Scientist: The target is a bacterial DNA-binding transcriptional regulator of the ArsR family.
Target sequence: MNCCKETEALERLLSPEFFKALTDPNRIAIVCVLSKSQMPLTVTQIAENLPVDISVVSRHLAILRDAGILLARKKGKEVRYSINTGELIRFLRALADAFEACCPRQWPLNLPEERFDNSSKNSEDDDER
Starting binder, a minibinder of 83 residues: MRRLMRKIAKVLYKIIDVLEAIKANRNKAASKGKGGDDDDDDADVEVDVDDEIAETTRNIAAMLKRLLKRLAKLLEKFLKMLS

Co-folded model of the target and the binder:
């Protein structure tokens, strides 16, 4: 039995915008800069932490905002960005549940079995190598 | 395909844990600097909390970066297998 029904859910959840947002290391670096900050940051403040032009940072921020990863709020004269942690957590949990529901570890036996966790440990399909 | 999907789910849950930690650290920093202004004293204790938060946030940020890079790699493999 395959995961056809859950694969359709995955396709809807795994939007091109979300995948596209994560394919650029500068966008990942922007998310990490914001994760270190205790406060929302302006484009200029974010750009100070990266080796790219402010115009490039601004475009990356728009992509991340449109993907739902960042929040943009105007405060005074400037737009400030922060990680949309609440929405992002909710979205990622739905996505993770969909991936797990498609191919559950314990589905066929419906038993708490440690051995199948060990079999994944014995696998040689490590992506990094 | 099943192993790849399990790897993706594991990475997603780990990222969720990191995001929860980021959210918790920002709440601590907010209450230190702004939130509890009635009962908060900006003395030496606040300096020690700032150092702990800064170290924790650097560690959390490094983990987030690694996990996001791994997620992107795994999702690329997944989407290629679907096409």
């Amino acid at each position: 039995m395959n995961c056809c029904k859950e694969t359709e859910a995955l396709e809807r959840l795994l939007s091109p915008e979300f995948f596209k947002a994560l394919t650029d290391p500068n966008r990942i670096a922007i998310v990490c800069v914001l994760s270190k900050s205790q406060m929302p940051l302006t484009v200029t403040q974010i750009a100070e932490n990266l080796p790219v032009d402010i115009s490039v940072v601004s475009r990356h921020l728009a992509i991340l905002r449109d993907a739902g990863i960042l929040l943009a709020r105007k405060k005074g004269k400037e737009v400030r960005y922060s990680i949309n942690t609440g929405e992002l957590i909710r979205f990622l949990r739905a996505l993770a549940d969909a991936f797990e529901a498609c191919c559950p570890r314990q589905w066929p036996l419906n038993l708490p079995e440690e051995r199948f966790d060990n079999s994944s440990k014995n696998s040689e399909d490590d992506d990094e190598r | 395909m099943r192993r790849l999907m399990r790897k993706i789910a594991k990475v997603l849950y780990k990222i969720i844990d990191v995001l929860e930690a980021i959210k918790a650290n920002r709440n601590k920093a907010a209450s230190k600097g702004k939130g509890g202004d009635d009962d908060d004293d900006d003395a030496d204790v606040e300096v020690d909390v700032d150092d702990e938060i800064a170290e924790t946030t650097r560690n959390i940020a490094a983990m987030l970066k690694r996990l996001l890079k791994r997620l992107a790699k795994l999702l690329e493999k997944f989407l290629k297998m679907l096409s």
Every effect on binding we discuss comes from a computed interface score and every structure from a model; none of it was measured in an experiment. The first step is p.Leu75Asp, on the binder's second helix. Is this variant worse at binding the target than the parent, meaning the best design so far?

Colleague: Yes, it is predicted to be far worse. In the parent, Leu75 lies against the target's Leu14, Phe19 and Phe99, an oily patch. With Asp75, the model no longer gives a trustworthy placement. A likely reason is that a negative charge is costly to bury among those side chains. The starting design remains the parent.

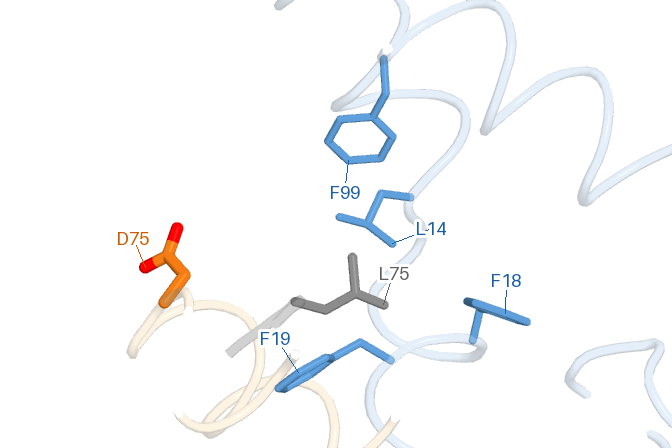
Close-up of p.Leu75Asp, laid onto the parent's pose, with the old side chain in gray, the new one in orange and the target's Leu14, Phe18, Phe19 and Phe99 in blue. The close-ups each come from a single predicted structure, whose polar contacts are dashed; the text follows the consensus of the predictions, so the two can differ.

Scientist: Next is p.Ile16Ala, on the binder's first helix. True or false: relative to the parent, it would favor binding to the target.

Colleague: True, by the prediction. Ile16 touches the target's Leu92 and Arg93; Ala16 keeps only Arg93. Around it, binder Asp17 forms a salt bridge with Arg93, Tyr13 now reaches Arg93 too, and Ala9 meets Ala96. Perhaps the smaller side chain leaves room for these neighbors to settle closer. The mutation is carried forward, so the parent now has Ala16.

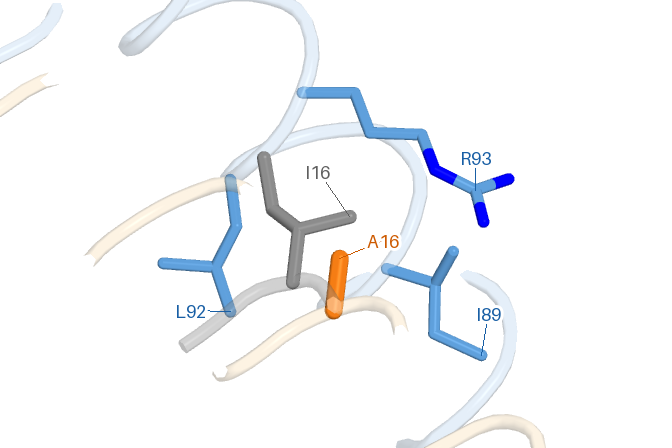
Close-up of p.Ile16Ala beside the target's Ile89, Leu92 and Arg93.

Scientist: This step combines p.Arg2Tyr, p.Ala9Ser and p.Leu19Trp on the first helix with p.Leu71Ser on the second. Is the set an upgrade?

Colleague: No, it is a large predicted downgrade. In the parent, Arg2 rests on the target's Pro104, Ala9 on Ala96 and Glu100, Leu19 on Leu88 and Ile89, and Leu71 on Phe18 and Leu22. None of the replacements has a reliable modelled position. Putting a polar Ser71 where Leu71 met oily residues may contribute, but the four mutations can't be separated. The parent stays.

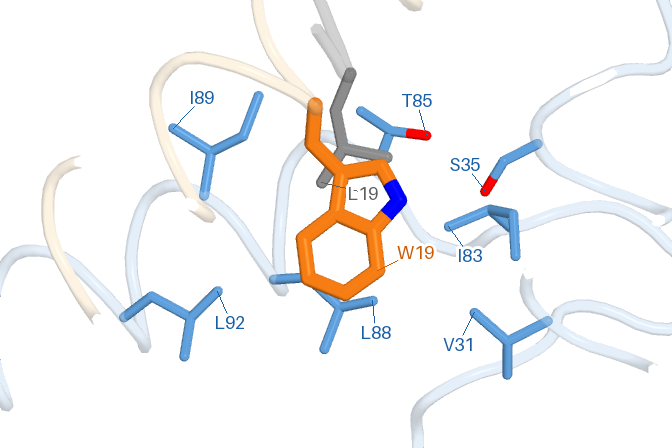
Close-up of p.Leu19Trp, with the target's Leu88, Ile89 and Leu92 among the residues drawn.

Scientist: Now four mutations on the second helix: p.Leu68Tyr, p.Leu75Ile, p.Glu76Lys and p.Leu79Tyr. Is this variant worse at binding the target than the parent?

Colleague: Yes, it is predicted to be worse. Tyr68 keeps the target's Ile28 and Val31 and adds Cys32, yet Ile75 holds only Phe19, losing Leu14 and Phe99. Lys76 loses Phe19, and Tyr79 is left with a marginal touch on Leu14 and Phe19. The whole binder also shifts in the model. One possible reading is that the bulkier tyrosines fit poorly, though no single mutation can be blamed. The parent is unchanged.

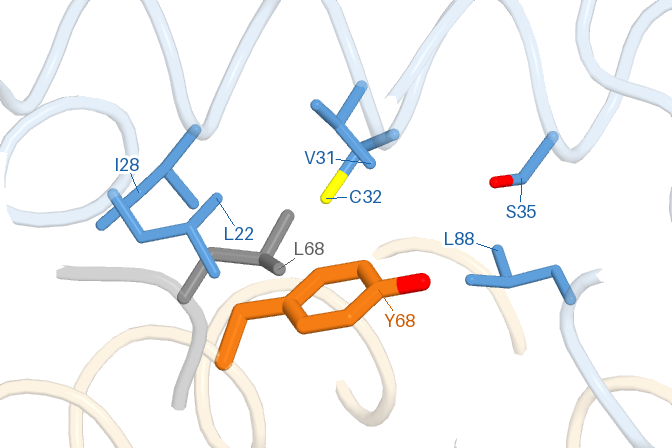
Close-up of p.Leu68Tyr near the target's Ile28, Val31 and Cys32.

Scientist: The next set is p.Leu12Phe on the first helix, plus p.Lys69Phe and p.Leu75Asn on the second. True or false: relative to the parent, it would favor binding.

Colleague: False; it is predicted to disfavor binding strongly. The parent's Leu12 sits against the target's Leu95, Ala96 and Phe99, Lys69 against Ile28, and Leu75 against Leu14, Phe19 and Phe99. The model can't place the replacements with confidence. Asn75 is polar in an oily spot, which may hurt as Asp75 seemed to, but the other two changes could matter as well. The parent stays.

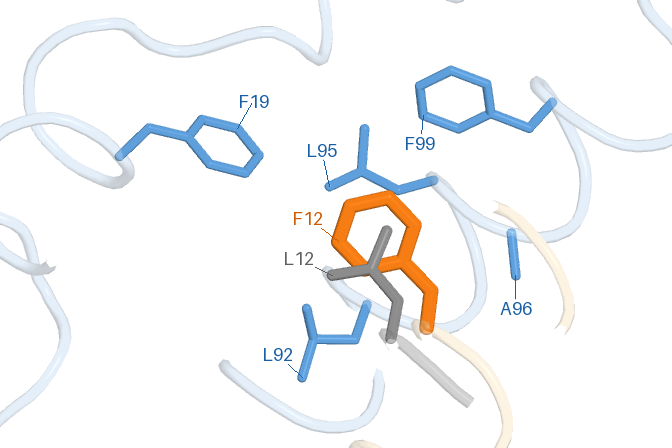
Close-up of p.Leu12Phe with the target's Leu92, Leu95, Ala96 and Phe99.

Scientist: Then comes p.Asp17Glu on the first helix, with p.Ala61Val, p.Leu64Met and p.Lys65Arg on the second. Is this an upgrade?

Colleague: No, a large downgrade by prediction. Glu17 has the same charge as Asp17 but loses the salt bridge with the target's Arg93, and Ala16 lets go of Arg93 as well. Val61 adds Cys32 and Ser35 to its contact with Lys36, Met64 still makes only fleeting contact, and Arg65 stays on Cys32. Elsewhere, Leu75 drops Phe99. The lost charge pairing is a plausible factor, not an isolated one. The parent is kept.

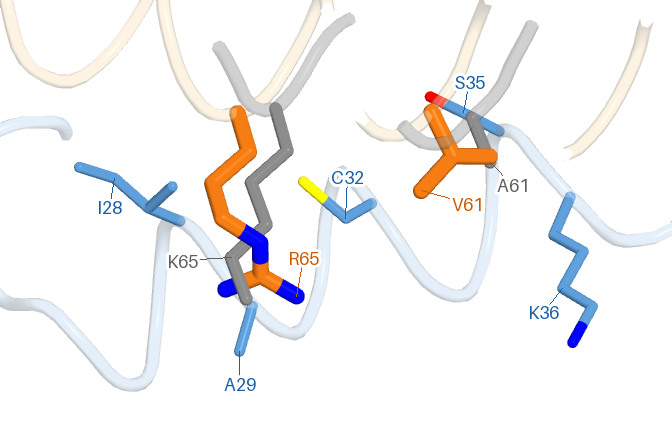
Close-up of p.Ala61Val and p.Lys65Arg near the target's Cys32, Ser35 and Lys36.

Scientist: Here are three more on the second helix: p.Lys65Glu, p.Leu75Val and p.Leu79Phe. Is the variant worse at binding the target than the parent?

Colleague: No, it is predicted to be about equivalent. Glu65 still lies on the target's Cys32 despite the reversed charge. Val75 keeps Phe19 but gives up Leu14 and Phe99, while Phe79 swaps Phe19 for Leu14. The oily positions stay oily, which may be why the set is tolerated. It isn't carried forward.

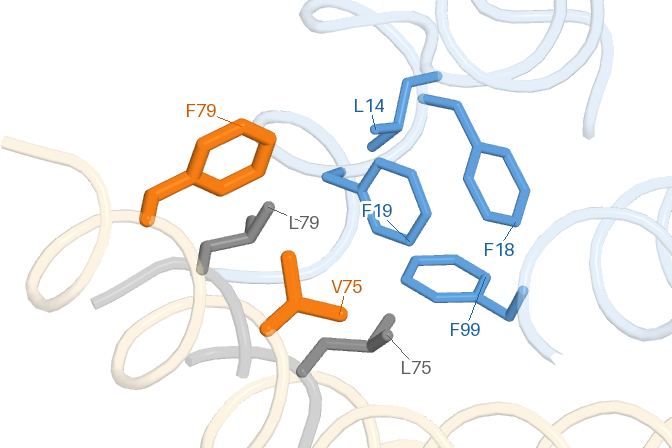
Close-up of p.Leu75Val and p.Leu79Phe around the target's Leu14, Phe18, Phe19 and Phe99.

Scientist: The next step joins p.Leu12Phe and p.Ala16Leu on the first helix with p.Thr57Ser, near the start of the second. True or false: relative to the parent, it would favor binding.

Colleague: False; binding is predicted to be much weaker. The listed contacts actually grow: Phe12 adds the target's Leu92, Leu16 reaches Ile89, Leu92 and Arg93, and Ser57 hydrogen-bonds to Lys36's backbone and to Gln38. But Ala9 loses Ala96 and Glu100, and Tyr13 loses Arg93. Extra bulk on the first helix may crowd those neighbors, though the three mutations came together. The parent stays.

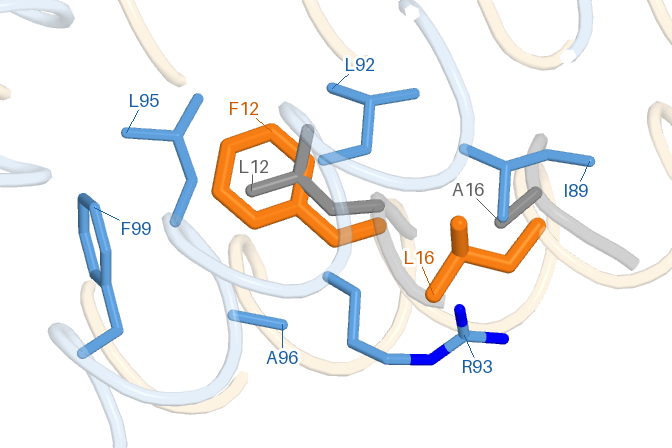
Close-up of p.Leu12Phe and p.Ala16Leu with the target's Leu92, Arg93, Leu95, Ala96 and Phe99.

Scientist: Now a single mutation on the second helix, p.Ala61Tyr. Is it an upgrade?

Colleague: No, it is a steep downgrade in the prediction. Ala61 touches the target's Lys36. Tyr61 keeps that, adds Ser35 and hydrogen-bonds to Ser35's backbone. Meanwhile binder Glu20 loses Arg93, Thr57 loses Lys36 and Leu71 loses Phe18. The likely problem is size: a large ring where a small residue fitted seems to cost more than its new contacts return. The parent is unchanged.

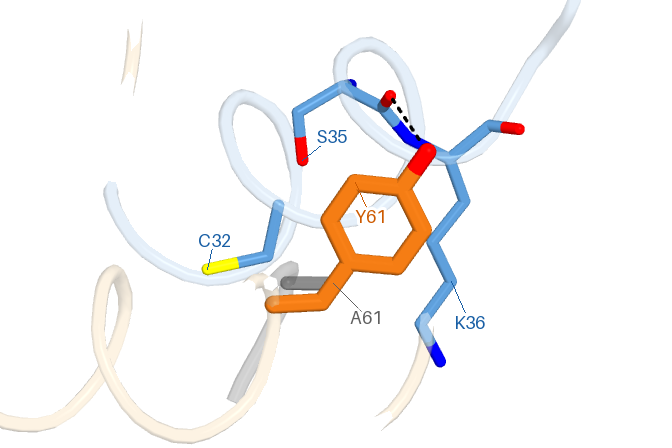
Close-up of p.Ala61Tyr beside the target's Cys32, Ser35 and Lys36.

Scientist: This step places three tryptophans: p.Tyr13Trp and p.Leu19Trp on the first helix, p.Leu68Trp on the second. Is the variant worse at binding the target than the parent?

Colleague: Yes, far worse, as predicted. Tyr13 touches the target's Arg93, Ala96 and Glu100 and hydrogen-bonds to Asp97; Leu19 covers Leu88 and Ile89; Leu68 covers Ile28 and Val31. With all three replaced, no dependable arrangement emerges. Too much bulk is a reasonable guess, but the set doesn't show which Trp does the harm. The parent stays.

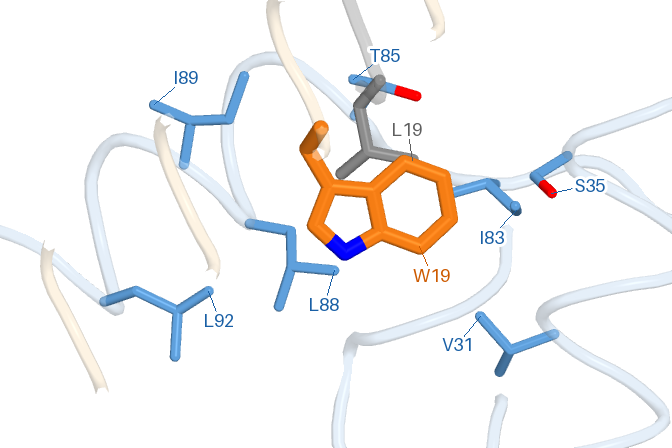
Close-up of p.Leu19Trp, with the target's Thr85, Leu88 and Ile89 among the residues drawn.

Scientist: Next is p.Arg26Lys, toward the end of the first helix. True or false: relative to the parent, it would favor binding.

Colleague: False; binding is predicted to be essentially unaffected. Arg26 rests on the target's Gln38, whereas the Lys26 side chain hydrogen-bonds to the backbone of Leu34 and Ser37. Both residues are long and positively charged, so one set of polar contacts may simply stand in for the other. The parent keeps Arg26.

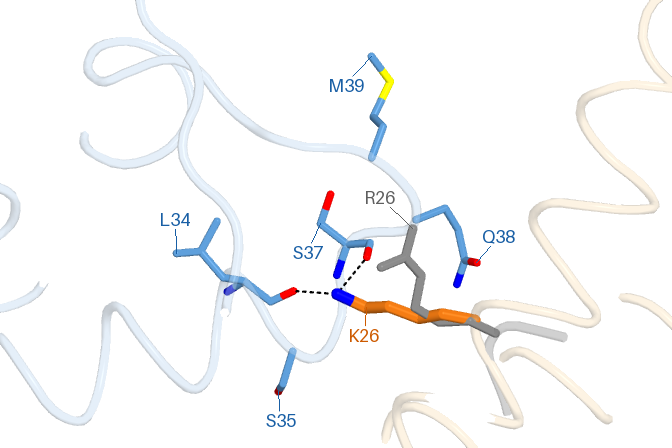
Close-up of p.Arg26Lys near the target's Leu34, Ser37 and Gln38.

Scientist: Then three on the first helix: p.Arg2Lys, p.Leu12Ile and p.Leu19Ile. An upgrade?

Colleague: More of a sidegrade, by prediction. Lys2 loses the target's Pro104, but Ile12 keeps Leu95, Ala96 and Phe99 and adds Leu92, and Ile19 keeps Leu88 and Ile89 and adds Thr85. Arg93 fares less well, losing its contacts with binder Tyr13, Ala16 and Glu20. Leu and Ile are alike in size and oiliness, which may explain the small net effect. The parent stays.

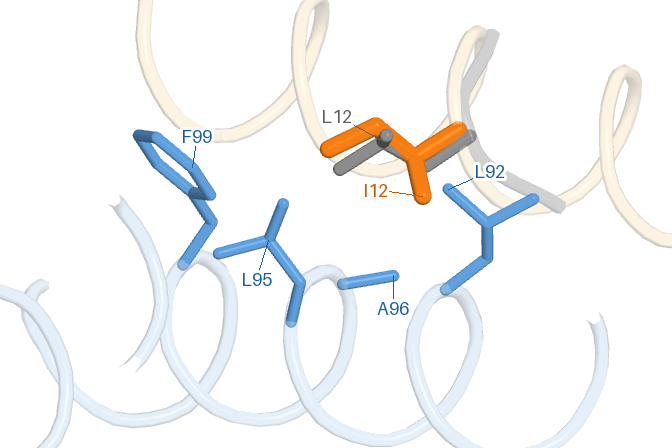
Close-up of p.Leu12Ile against the target's Leu92, Leu95, Ala96 and Phe99.

Scientist: p.Arg26Lys returns, now with p.Asp48Arg at the start of the second helix and p.Leu82Ala near its end. Is this variant worse at binding the target than the parent?

Colleague: No, it is predicted to be better. Lys26's side chain hydrogen-bonds to the backbone of the target's Ser37. Neither Asp48 nor Arg48 has a steady target contact. Ala82 gives up Trp107 for a faint touch on the target's Met1, and binder Phe78 also leaves Trp107. Since p.Arg26Lys alone made little difference on this same parent, the gain seems to need at least one of the other two, but the contacts don't show how. All three are carried forward.

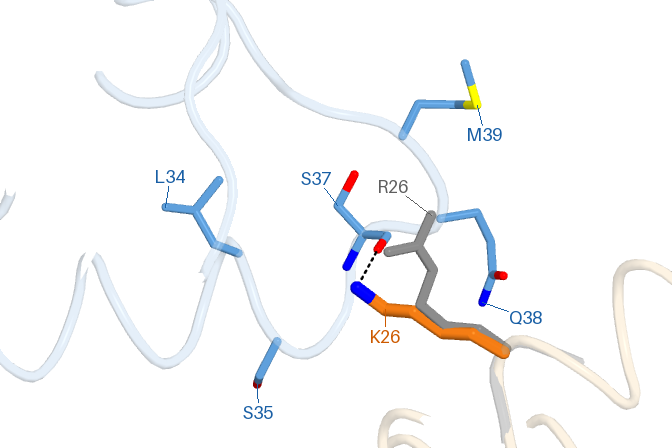
Close-up of p.Arg26Lys in this variant, near the target's Leu34, Ser37 and Gln38.

Scientist: On that new parent comes p.Lys69Arg, on the second helix. True or false: it would favor binding relative to the parent.

Colleague: False; it is predicted to disfavor binding. Lys69 and Arg69 both lie against the target's Ile28, and both carry a positive charge. The listed contacts therefore offer no explanation for the loss. The parent keeps Lys69.

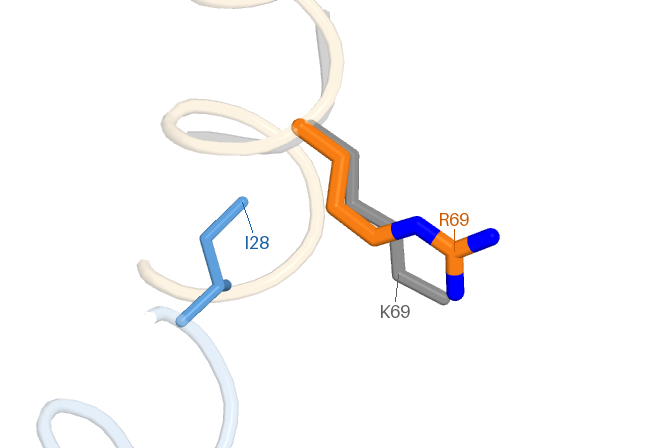
Close-up of p.Lys69Arg beside the target's Ile28.

Scientist: Nearby on the same helix is p.Lys65Met. Is it an upgrade?

Colleague: No, a severe downgrade, according to the prediction. Met65 keeps the target's Cys32 and gains Ala29, but the binder shifts, and Leu71 and Leu75 lose Phe18 and Phe99. Glu65 was tolerated earlier in a combination, so the trouble may lie in losing a charged side chain here rather than in losing a positive one. The parent stays.

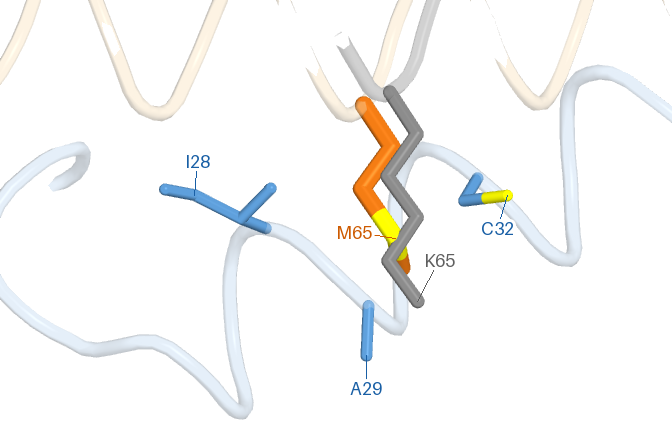
Close-up of p.Lys65Met near the target's Ile28, Ala29 and Cys32.

Scientist: One position back is p.Leu64Ala. Is this variant worse at binding the target than the parent?

Colleague: Yes, it is predicted to be much worse. Leu64 only grazes the target's Val31, Cys32 and Ser35, and Ala64 doesn't reach them steadily. Leu75 loses Phe99 too. The drop looks large for such light contacts; lost bulk may leave the helix less well supported. The parent is unchanged.

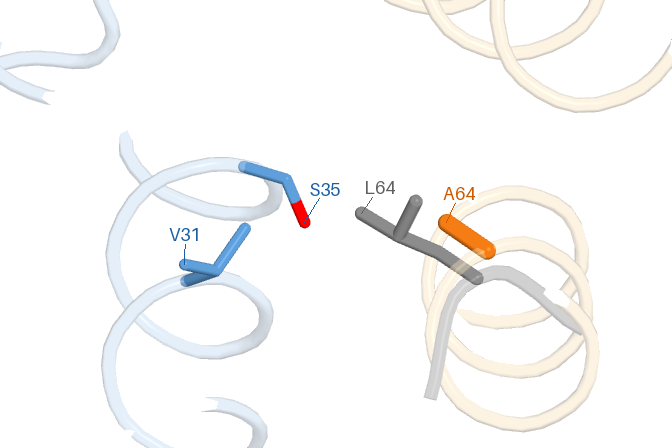
Close-up of p.Leu64Ala near the target's Val31 and Ser35.

Scientist: Farther along the second helix is p.Glu76Met. True or false: relative to the parent, it would favor binding.

Colleague: False; the prediction is roughly neutral. Glu76 lies against the target's Phe19, and Met76 loses that contact, while binder Phe78 picks up Trp107. One contact may offset the other. The parent keeps Glu76.

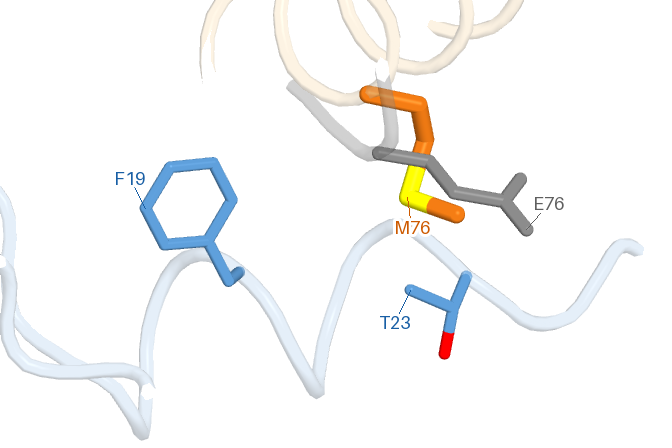
Close-up of p.Glu76Met near the target's Phe19 and Thr23.

Scientist: This step has p.Tyr13Arg on the first helix, with p.Lys65Glu, p.Ala72Val and p.Ala82Val on the second. Is it an upgrade?

Colleague: Yes, a predicted upgrade. Tyr13 touches the target's Arg93, Ala96 and Glu100 and hydrogen-bonds to Asp97. Arg13 keeps Ala96 and forms salt bridges with Asp97 and Glu100. Glu65 stays on Cys32, Val72 adds Thr23 to Leu22, and Val82 just brushes Trp107. Some contacts go, including Lys69 with Ile28. Opposite charges meeting at Arg13 are a sensible partial explanation, but the credit belongs to the set. All four are carried forward.

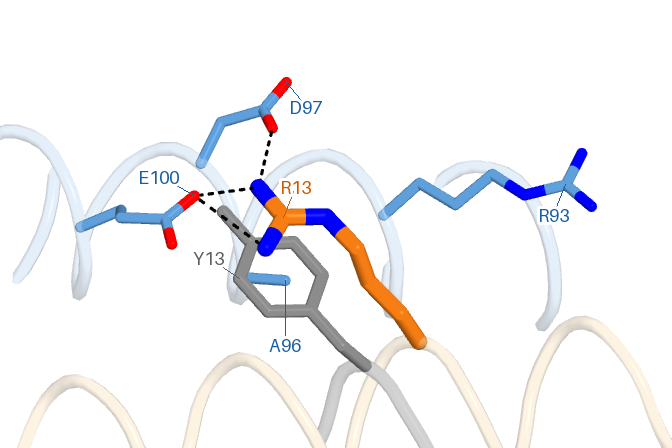
Close-up of p.Tyr13Arg with the target's Arg93, Ala96, Asp97 and Glu100.

Scientist: On that parent come p.Ile22Ala on the first helix and p.Leu79Phe, p.Met81Arg and p.Val82Ala on the second. Is the variant worse at binding the target than the parent?

Colleague: Yes, it is predicted to be worse. Ile22 rests on the target's Ser35, and Ala22 loses it. Phe79 keeps Phe19 and adds Leu14, Arg81 barely meets Pro112, and Ala82 loses the light touch on Trp107. Glu20 also loses Arg93. Trimming two oily side chains may weaken the fit, but the mutations aren't separated. The parent stays.

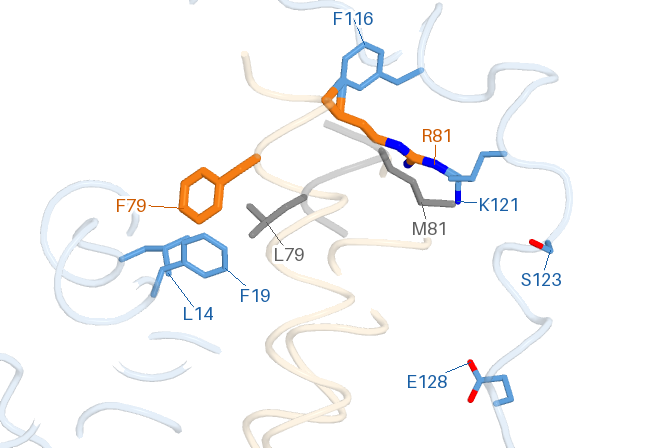
Close-up of p.Leu79Phe and p.Met81Arg, with the target's Leu14, Phe19 and Glu128 among the residues drawn.

Scientist: So which design is the overall best, and how does it differ from the start?

Colleague: It is the parent from the p.Tyr13Arg step, predicted to bind far better than the starting design. It carries Arg13, Ala16, Lys26, Arg48, Glu65, Val72 and Val82.
Final binder: MRRLMRKIAKVLRKIADVLEAIKANKNKAASKGKGGDDDDDDADVEVRVDDEIAETTRNIAAMLERLLKRLVKLLEKFLKMVS

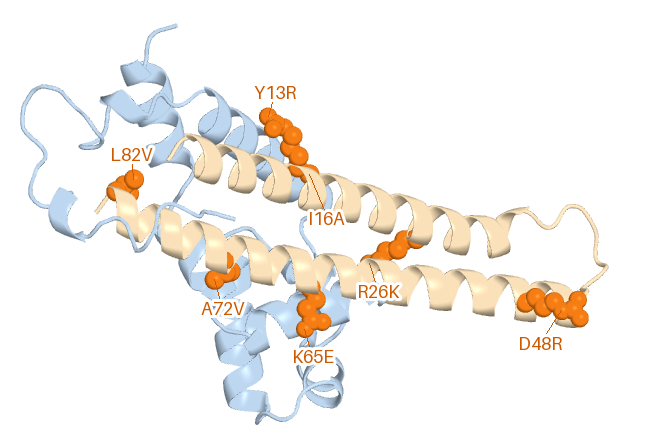
The whole final complex, with the target in pale blue, the binder in pale orange and the side chains that differ from the start as orange spheres.

Scientist: What does this target want from a binder?

Colleague: The predictions favor two helices with an oily core and well-placed charges. On the second helix, Leu75 faces the target's Leu14, Phe19 and Phe99: Asp alone is predicted to be ruinous, and Asn fails within a set, while Val is tolerated in one. Leu68 and Leu71 extend this surface over Leu22, Ile28 and Phe18. On the first helix, Leu12 and Leu19 cover Leu95, Ala96, Phe99, Leu88 and Ile89. Ile passes at both in a neutral set; Phe12 and Trp19 appear only in sets that fail badly.

Scientist: And where should size be limited, or charge be kept?

Colleague: Keep positions 16 and 61 small: Ala16 is favored over Ile, and Tyr61 is strongly disfavored. Small isn't a general rule, though, because Leu64 can't be cut to Ala without a large predicted loss. For charge, Asp17 and Glu20 suit the target's Arg93, and Arg13 suits Asp97 and Glu100, although Arg13 was tested only in company. Position 65 seems to want charge, with Glu acceptable and Met poor, while position 69 favors Lys over Arg for reasons the contacts don't reveal. Lys26 can hydrogen-bond to the target's backbone around Leu34 and Ser37, but alone it is no better than Arg. Above all, avoid polar groups in the oily core and added bulk where the helices already sit close, and don't judge a mutation by its contact count: several variants gain contacts and are still predicted to bind worse.